The target is a DUF6265 domain-containing protein from Sphingomonas sp.

Target sequence: MVPGLAMLAAGASSAPTMPGWMSGCWLEQKSANWTEECWTGPRAGQMMGSGRNGHGDQIQSWETMQIERGPDGGLVFYGSVKGGARVAFPMASSGPRDITFANPQHDYPQRIHYWRDGMGLKAEISQIDGSQRYGWTYQRQGAN

Starting minibinder sequence: SWKRALRRWKRRVRGYDLSRWERFQLKGIFRSFERFMRNNADNLSLEEQLRAIEAFERQIRRALRQVERRLRRQ

A model of the two together, with the target as the first chain:
């Protein structure tokens, strides 16, 4: 008999769970300034995202994002500003309702952290050492 | 004054074609400086306030140099 085959079955279930708890559209409104972020739920190893911010009825900037499962089973966050080249941020850690991506070689940000807080979603970006921190407190936009 | 320096730089960075991340980096620098000065200015000498303003301006200029490098590559 081949005892090693039984041990391989246990390892196959350890891939990180994709963060479906981030799905939906999320808004932070501060007076006339707003930031919106939307994510699809996981499908075929991918989540698609969008981010926009603006003032009143004027867009200031936008970005597209993906979270993808790579060939090694790990998760990677990709961000692309205004259709430019994607920047990769491999997952650094995750829990049931939080996930951190990091790329110490990027200019800014080097760290991206998402987590649920009650019914809301929080996001924070920074350098790898936590400096130059900026964050958002999102509320789910209504969907019936 | 530090409030005048803050207002001047906020106005100046609005003229740049900032990426989403670059905009939020600069906002993070502004928030940290404003919070520090609001909490501490009454207890700082003029020299200490000037040094804090100079450090703030160095952070902004470093961030803007990175923006300028990106724009040259587009």
């Amino acid at each position: 008999m081949v005892p090693g085959l039984a041990m391989l079955a246990a390892g196959a279930s350890s891939a990180p769970t994709m963060p479906g708890w981030m799905s939906g559209c999320w808004l932070e409104q501060k007076s006339a300034n707003w930031t919106e972020e939307c994510w699809t739920g996981p499908r075929a190893g991918q989540m698609m995202g969008s981010g926009r911010n603006g003032h009143g009825d004027q867009i200031q900037s936008w970005e597209t994002m993906q979270i993808e499962r790579g060939p090694d089973g790990g998760l990677v966050f990709y961000g692309s500003v205004k259709g430019g080249a994607r920047v990769a941020f491999p997952m650094a850690s995750s829990g049931p309702r939080d996930i951190t991506f990091a790329n110490p070689q990027h200019d800014y940000p080097q760290r991206i952290h998402y987590w649920r807080d009650g019914m809301g979603l929080k996001a924070e970006i920074s350098q790898i050492d936590g400096s130059q921190r900026y964050g958002w407190t999102y509320q789910r936009q209504g969907a019936n | 004054s530090w409030k005048r320096a803050l207002r001047r730089w906020k106005r100046r960075v609005r003229g740049y074609d900032l990426s989403r991340w670059e905009r939020f980096q600069l906002k993070g620098i502004f928030r940290s400086f404003e919070r520090f000065m609001r909490n501490n200015a009454d207890n700082l000498s003029l020299e200490e306030q000037l040094r804090a303003i100079e450090a703030f301006e160095r952070q902004i200029r470093r961030a803007l140099r990175q923006v300028e490098r990106r724009l040259r590559r587009q």

All structures here are computer models of the target with its binder, and all binding outcomes are predicted from them rather than measured.

## Mutant 1: R23N

Checked in silico, R23N looks like an upgrade. The binder's R23, in helix 2, only grazes target N53 and Q60, and the shorter asparagine makes no lasting contact. The benefit may be indirect, since binder R20 gains a hydrogen bond to target N53 and a contact with V81. R23N is carried forward in the incumbent, the best design so far.

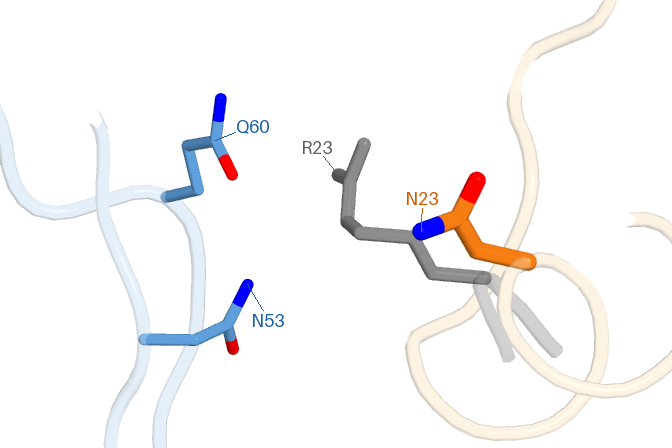
R23N near target N53 and Q60, with the old side chain in gray, the new one in orange and target residues in blue. Here and below, any dashes link polar atoms that lie close in one sampled model; a bond that most other predictions lack is treated as absent in the text.

## Mutant 2: R20Q+F24L+K27M

Applied to the incumbent, R20Q+F24L+K27M yields a far looser predicted binder, with no reliable placement on the target. Binder R20 forms a salt bridge with target E63 and hydrogen bonds with N53 and the S61 backbone, while F24 rests against target I125, Y134 and W136. Glutamine lacks the charge and leucine the flat ring, either of which could matter. Binder K27, which touches target Y134, changes too, so the causes cannot be separated.

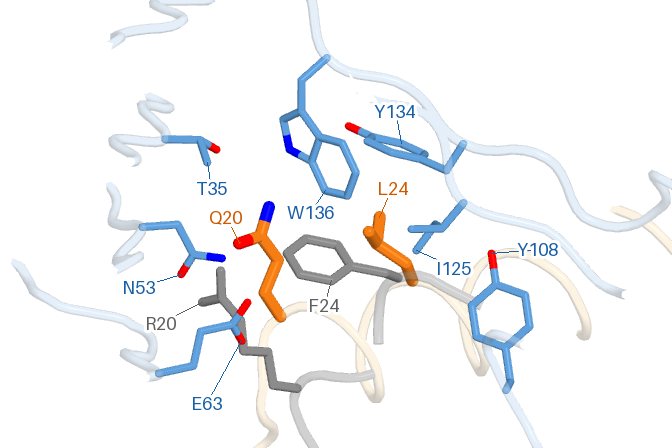
R20Q and F24L among target residues including N53, E63, Y134 and W136.

## Mutant 3: Q25Y+K27Y+R62E

Swapped into the incumbent, Q25Y+K27Y+R62E boosts predicted binding. Binder Q25 touches target Y108 and hydrogen-bonds to Q132; tyrosine gives up that bond but spreads its ring across Y108, Q132 and R133. Binder Y27 loses the lysine's contact with target Y134, and position 62, in helix 3, has no persistent partner before or after.

The binder also shifts. Its W21 trades target G79 and V87 for Y108 and I125, and its R31 gains a hydrogen bond to target Y134. The broader contact at 25 is a plausible contributor, though it is not isolated. All three substitutions are kept.

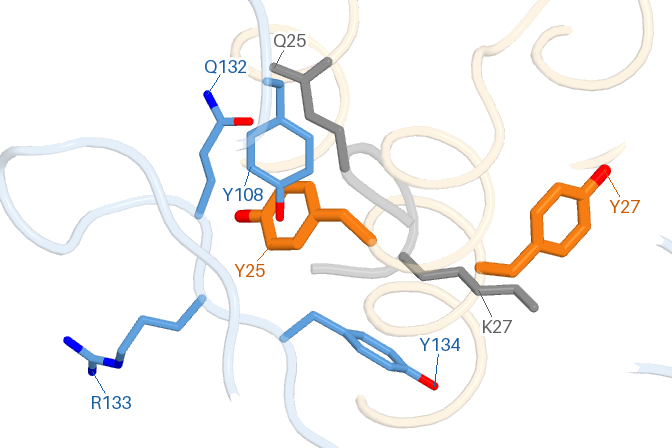
Q25Y and K27Y beside target Y108, Q132, R133 and Y134.

## Mutant 4: R31D

Given R31D, the mutant is expected to fall short of the incumbent. The long arginine in helix 2 reaches target Y134, whereas the short, oppositely charged aspartate finds no partner. Binder R20 also loses its hydrogen bond to target S61, although binder Q66 gains bonds to target Q127 and Q132. Lost reach or reversed charge may account for the decline.

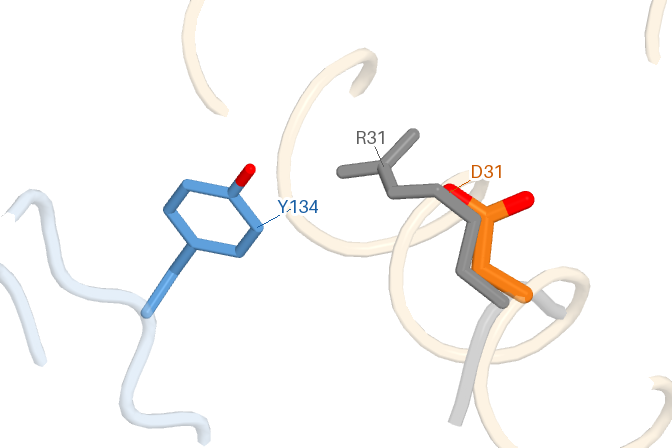
R31D beside target Y134.

## Mutant 5: G28I

In silico, G28I looks like a large downgrade, and no dependable complex emerges. Binder G28 lies in helix 2, just brushing target Y134. Glycine lets a helix approach a surface closely, so a bulky, branched isoleucine probably leaves too little room for the incumbent's arrangement.

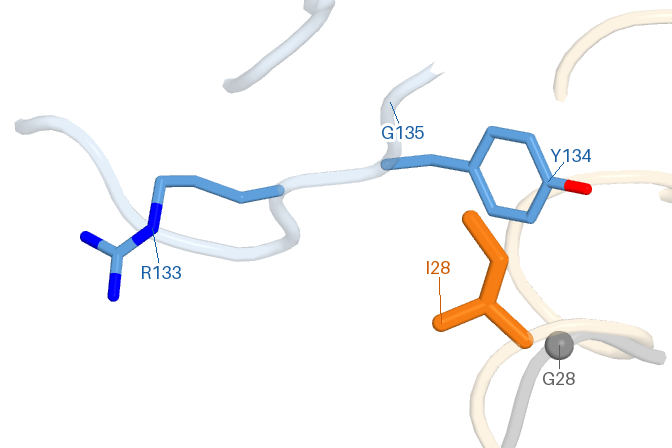
G28I laid onto the incumbent's pose, near target R133, Y134 and G135.

## Mutant 6: R20V+Y25H+A63S

R20V+Y25H+A63S yields a much weaker predicted binder whose position is uncertain. Valine at binder position 20 can supply neither the salt bridge to target E63 nor the hydrogen bonds to N53 and S61. Histidine at 25 offers a smaller ring to target Y108, Q132 and R133. Binder A63 has only a marginal contact with target Q132, making the first two changes the likelier causes.

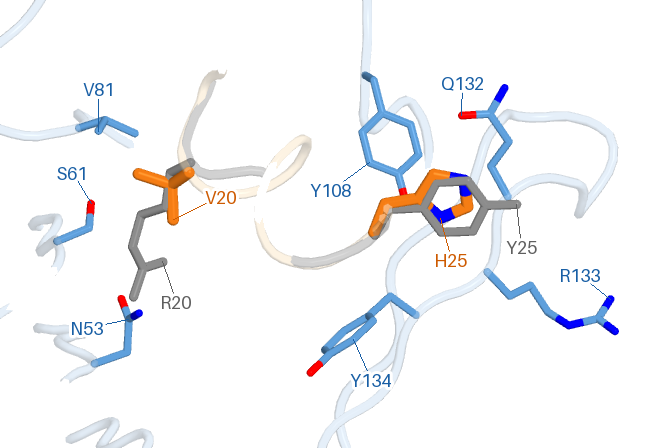
R20V and Y25H laid onto the incumbent's pose, near target N53, S61, V81, Y108 and Q132.

## Mutant 7: S32D

Introduced into the incumbent, S32D severely impairs predicted binding and leaves no credible docked structure. Binder S32 has no regular contact with the target, so the contacts do not explain this result. Aspartate adds negative charge and is a poor helix former, but a role for either property is conjecture.

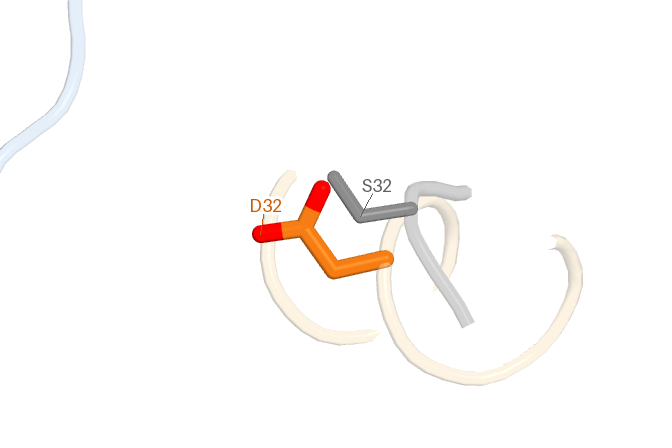
S32D, with no target residue close enough to be drawn.

## Mutant 8: F24M+Y25M+G28I

With F24M+Y25M+G28I, the mutant is expected to fall far below the incumbent. Binder M24 keeps target Y134 and W136 but loses N53, and M25 retains only Y108 of the tyrosine's three partners. I28 now lies against target Q132 and Y134, but the binder has moved.

Binder R20 loses its bonds to target N53 and S61. New salt bridges, from binder D17 to target K82 and from R20 to target E37, do not rescue the prediction. The shift is consistent with crowding at 28, although two rings are lost as well.

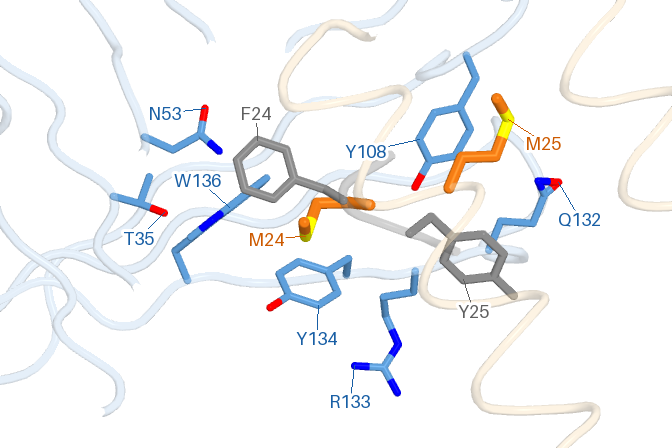
F24M and Y25M among target N53, Y108, Q132, Y134 and W136.

## Mutant 9: E22I+F24N+Y25F

Checked computationally, E22I+F24N+Y25F looks like a major downgrade, with no trustworthy binding arrangement. Asparagine at binder position 24 offers a small polar group where a ring met target Y134 and W136, a plausible mismatch. E22I alters a binder residue lying against target Y108, and Y25F removes only a hydroxyl. Neither can be judged separately here.

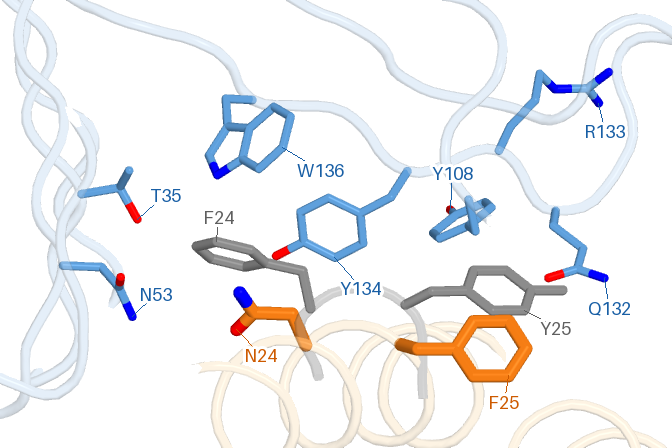
Y25F and F24N laid onto the incumbent's pose, near target Y108, Q132, Y134 and W136.

## Mutant 10: R20K+E22D+A63N

Applied to this binder, R20K+E22D+A63N gives far weaker predicted binding and no well-defined complex. Lysine preserves the charge at 20, but lacks the flat guanidinium group with which arginine engages target N53, S61 and E63 together. Charge alone may therefore be insufficient. However, binder E22 is also shortened beside target Y108, and A63 enlarged beside target Q132.

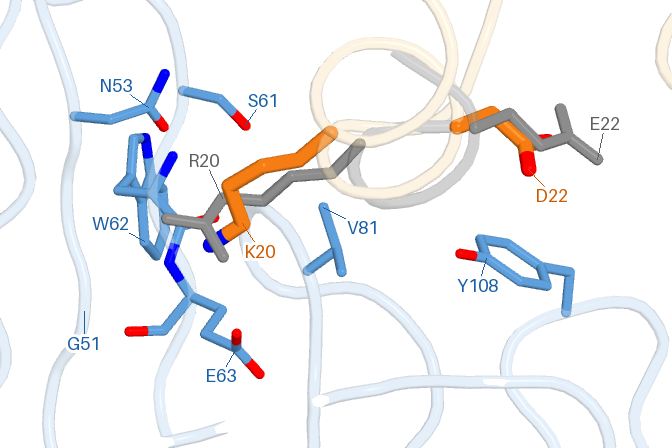
R20K and E22D laid onto the incumbent's pose, near target N53, S61, E63 and Y108.

## Mutant 11: S19T

Swapped into the incumbent, S19T leaves predicted binding about the same. Binder S19 sits in the loop before helix 2 and only skims target Y108. Threonine loses even that contact, which apparently contributes little. The incumbent keeps serine.

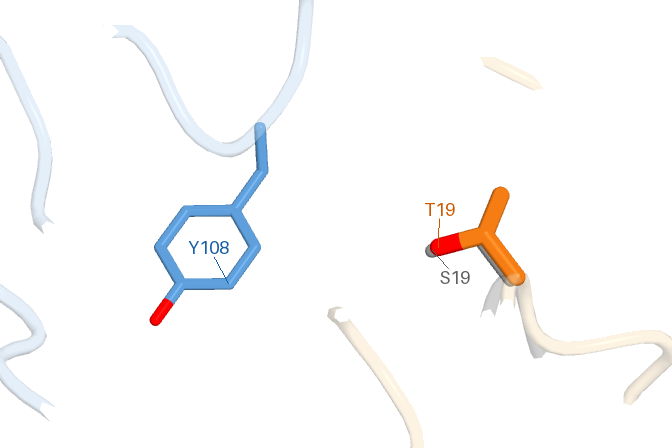
S19T near target Y108.

## Mutant 12: R31F

Given R31F, the mutant is expected to bind far less well than the incumbent, and its placement becomes unreliable. Phenylalanine has no charge and cannot replace the hydrogen bond from binder R31 to target Y134. Together with R31D, this suggests that the position suits a long, flexible, positive side chain.

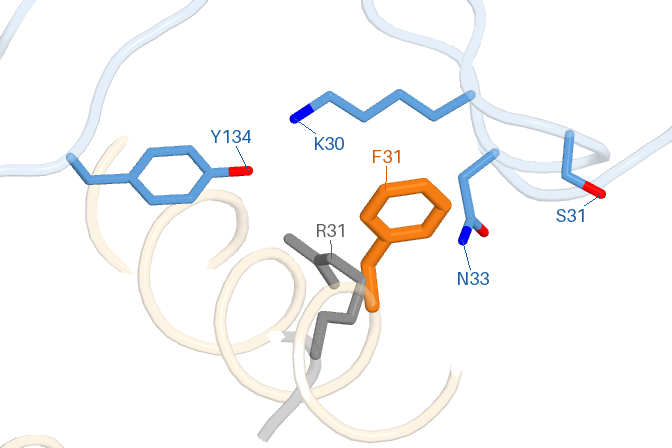
R31F near target K30, S31, N33 and Y134.

## Mutant 13: F24A+Q66R+R70F

In silico, F24A+Q66R+R70F looks like a steep downgrade. Binder A24 retains target Y134 but no longer reaches N53 or W136. In helix 3, R66 turns a glancing contact into a salt bridge with target D107, while F70 loses the contact R70 had with that residue. The binder shifts, and its R20 loses the bonds to target N53 and S61. The new salt bridge apparently cannot offset these losses.

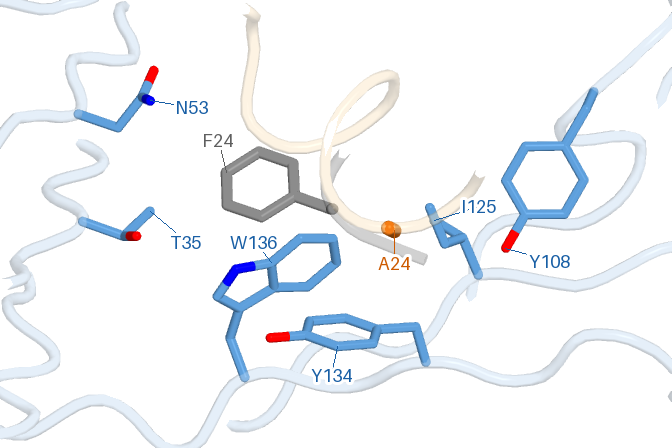
F24A among target residues including N53, I125, Y134 and W136.

## Mutant 14: F24Y+R70P+R73H

F24Y+R70P+R73H yields a far looser predicted binder with no convincing position on the target. Binder Y24 keeps the ring but must accommodate a hydroxyl near target N53, Y134 and W136. Binder R70 and R73 both meet target D107, the latter through a salt bridge. Proline tends to break helices and histidine is mostly neutral, so the helix 3 changes could suffice to explain the result.

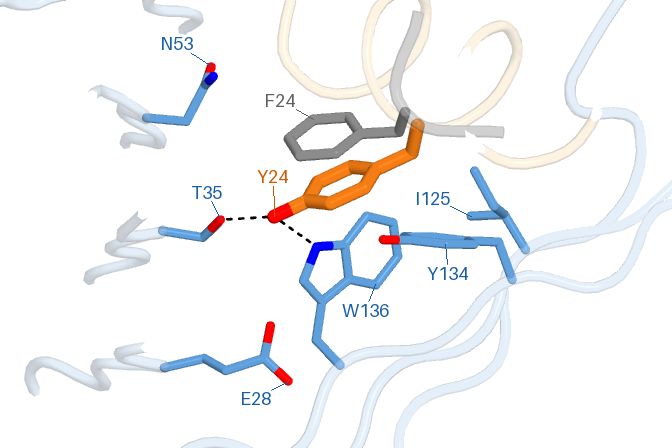
F24Y among target residues including T35, N53, Y134 and W136.

## Mutant 15: E22I+R31K+A63I

Placed in the incumbent, E22I+R31K+A63I sharply impairs predicted binding, and the complex cannot be modeled with confidence. Binder K31 stays positive but may not reproduce arginine's bond to target Y134. The isoleucines put branched side chains beside target Y108 and Q132, where they may fit poorly. Whether lysine alone would serve at 31 remains open.

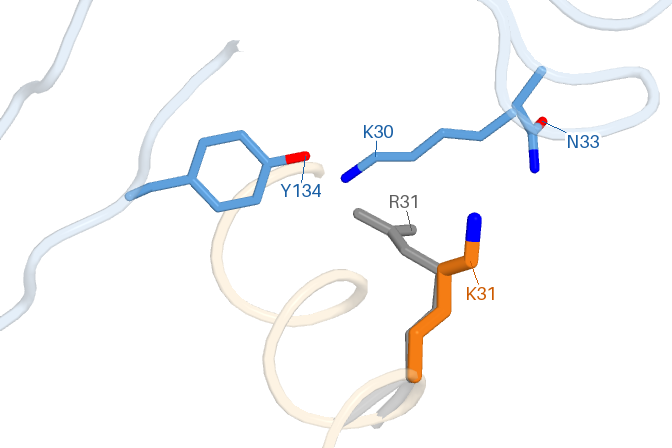
R31K laid onto the incumbent's pose, near target K30, N33 and Y134.

## Mutant 16: R35E

With R35E, the mutant is expected to trail the incumbent by a wide margin. Neither arginine nor glutamate at this helix 2 position has a stable target contact. The only loss is the distant hydrogen bond from binder R20 to target S61, so the contacts offer little explanation for so large an effect.

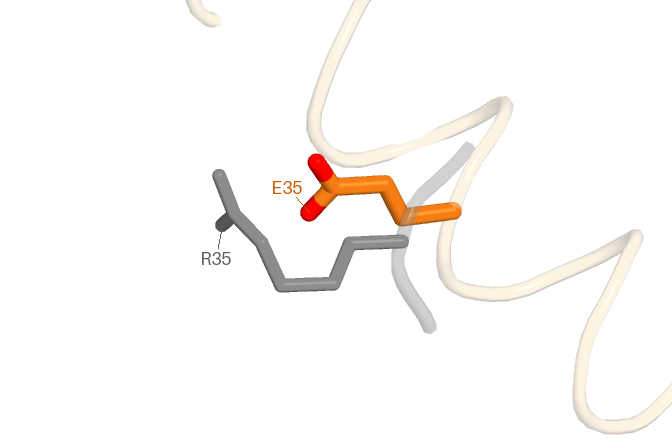
R35E, with no target residue near enough to be drawn.

## Mutant 17: R20V+E22D+F24T

Checked in silico, R20V+E22D+F24T looks like a large downgrade, again without a dependable complex. Binder V20 cannot form the polar network with target N53, S61 and E63, and T24 offers little surface to target Y134 and W136. D22 also shortens a side chain beside target Y108. Removing two central contacts together probably leaves too little to orient helix 2.

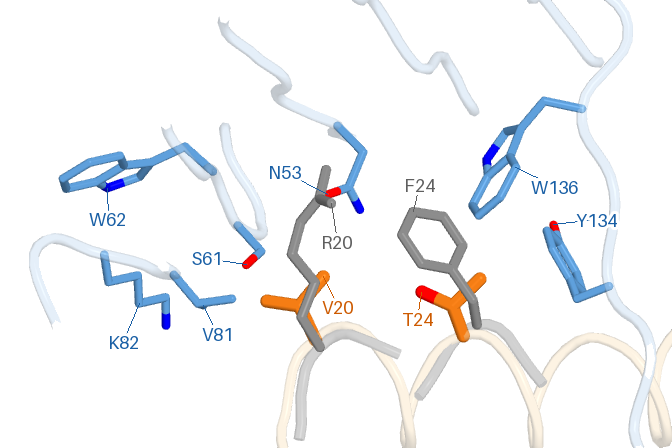
R20V and F24T laid onto the incumbent's pose, near target N53, S61, V81, Y134 and W136.

## Mutant 18: W21A+R35E+Q66N

Applied to the incumbent, W21A+R35E+Q66N yields a tighter predicted binder. Binder A21 gives up target I125 but still touches Y108 and P109, so the tryptophan's bulk seems dispensable. Binder Q66 brushes target D107, Y108, Q127 and Q132, whereas the shorter N66 forms a definite hydrogen bond to Q132.

Binder E35 still makes no contact, and R20 again loses its bond to target S61, so that loss need not be harmful. Because R35E alone fares much worse, the gain presumably depends on W21A, Q66N or both. All three are carried forward.

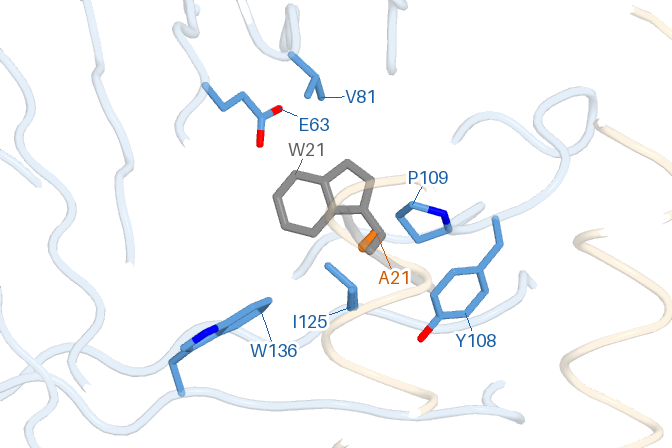
W21A among target residues including Y108, P109 and I125.

## Mutant 19: E62L

Swapped into the incumbent, E62L does not appreciably alter predicted binding. Binder E62 now lies against target Q132, which leucine only grazes. The hydrogen bond from binder R31 to target Y134 also disappears, suggesting that this bond alone does not explain the sensitivity of position 31. The incumbent keeps glutamate.

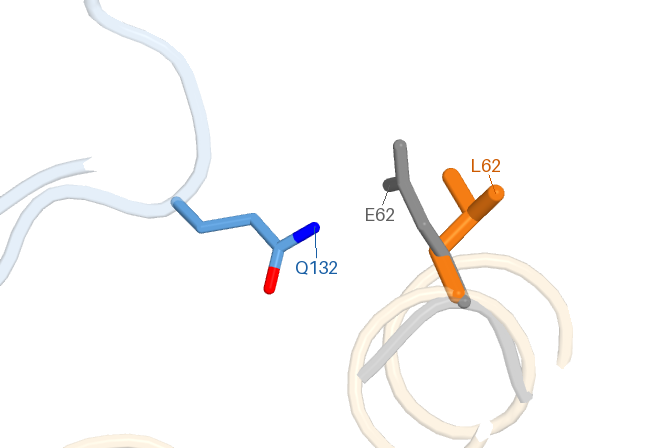
E62L beside target Q132.

## The resulting design

The best design is mutant 18, which carries W21A+R23N+Q25Y+K27Y+R35E+R62E+Q66N relative to the start. It is predicted to bind far better than the starting minibinder, and its interface is modeled with confidence.

Final sequence: SWKRALRRWKRRVRGYDLSRAENFYLYGIFRSFEEFMRNNADNLSLEEQLRAIEAFERQIREALRNVERRLRRQ

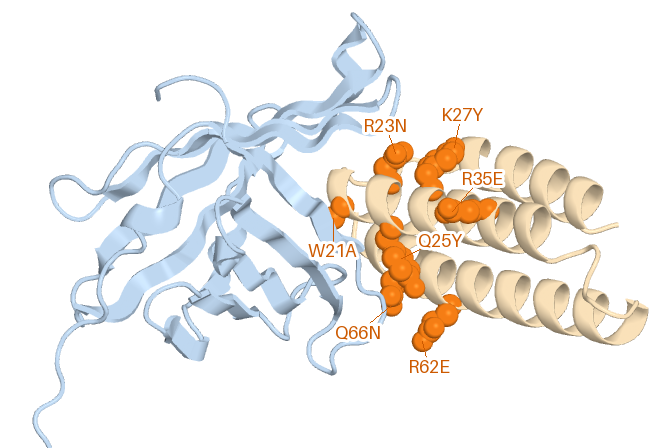
The final complex, with the target in pale blue, the binder in pale orange and side chains that differ from the start as orange spheres.

## What the target wants

The predictions favor an interface centered on helix 2. Arginine at binder position 20 pairs with target E63, bonds to N53 and lies along S61, W62 and V81. Phenylalanine at 24 meets target N53, Y134 and W136, and tyrosine at 25 covers Y108, Q132 and R133. Replacements of these three appear only in combinations, so the evidence for each is indirect. Single substitutions support glycine at 28 and arginine at 31, both near target Y134, while alanine suffices at 21 in the final context.

In helix 3, the favored design offers asparagine at 66 to bond with target Q132, and arginines at 70 and 73 to meet the acidic D107. Binder positions 19 and 62 tolerate the alternatives tried.

The predictions argue against shortening or neutralizing binder R20, removing the ring at 24, adding bulk at 28, or placing aspartate or phenylalanine at 31. They also advise caution with acidic residues away from the contacts: S32D and R35E each greatly weaken predicted binding alone, and glutamate at 35 is favored only alongside W21A and Q66N.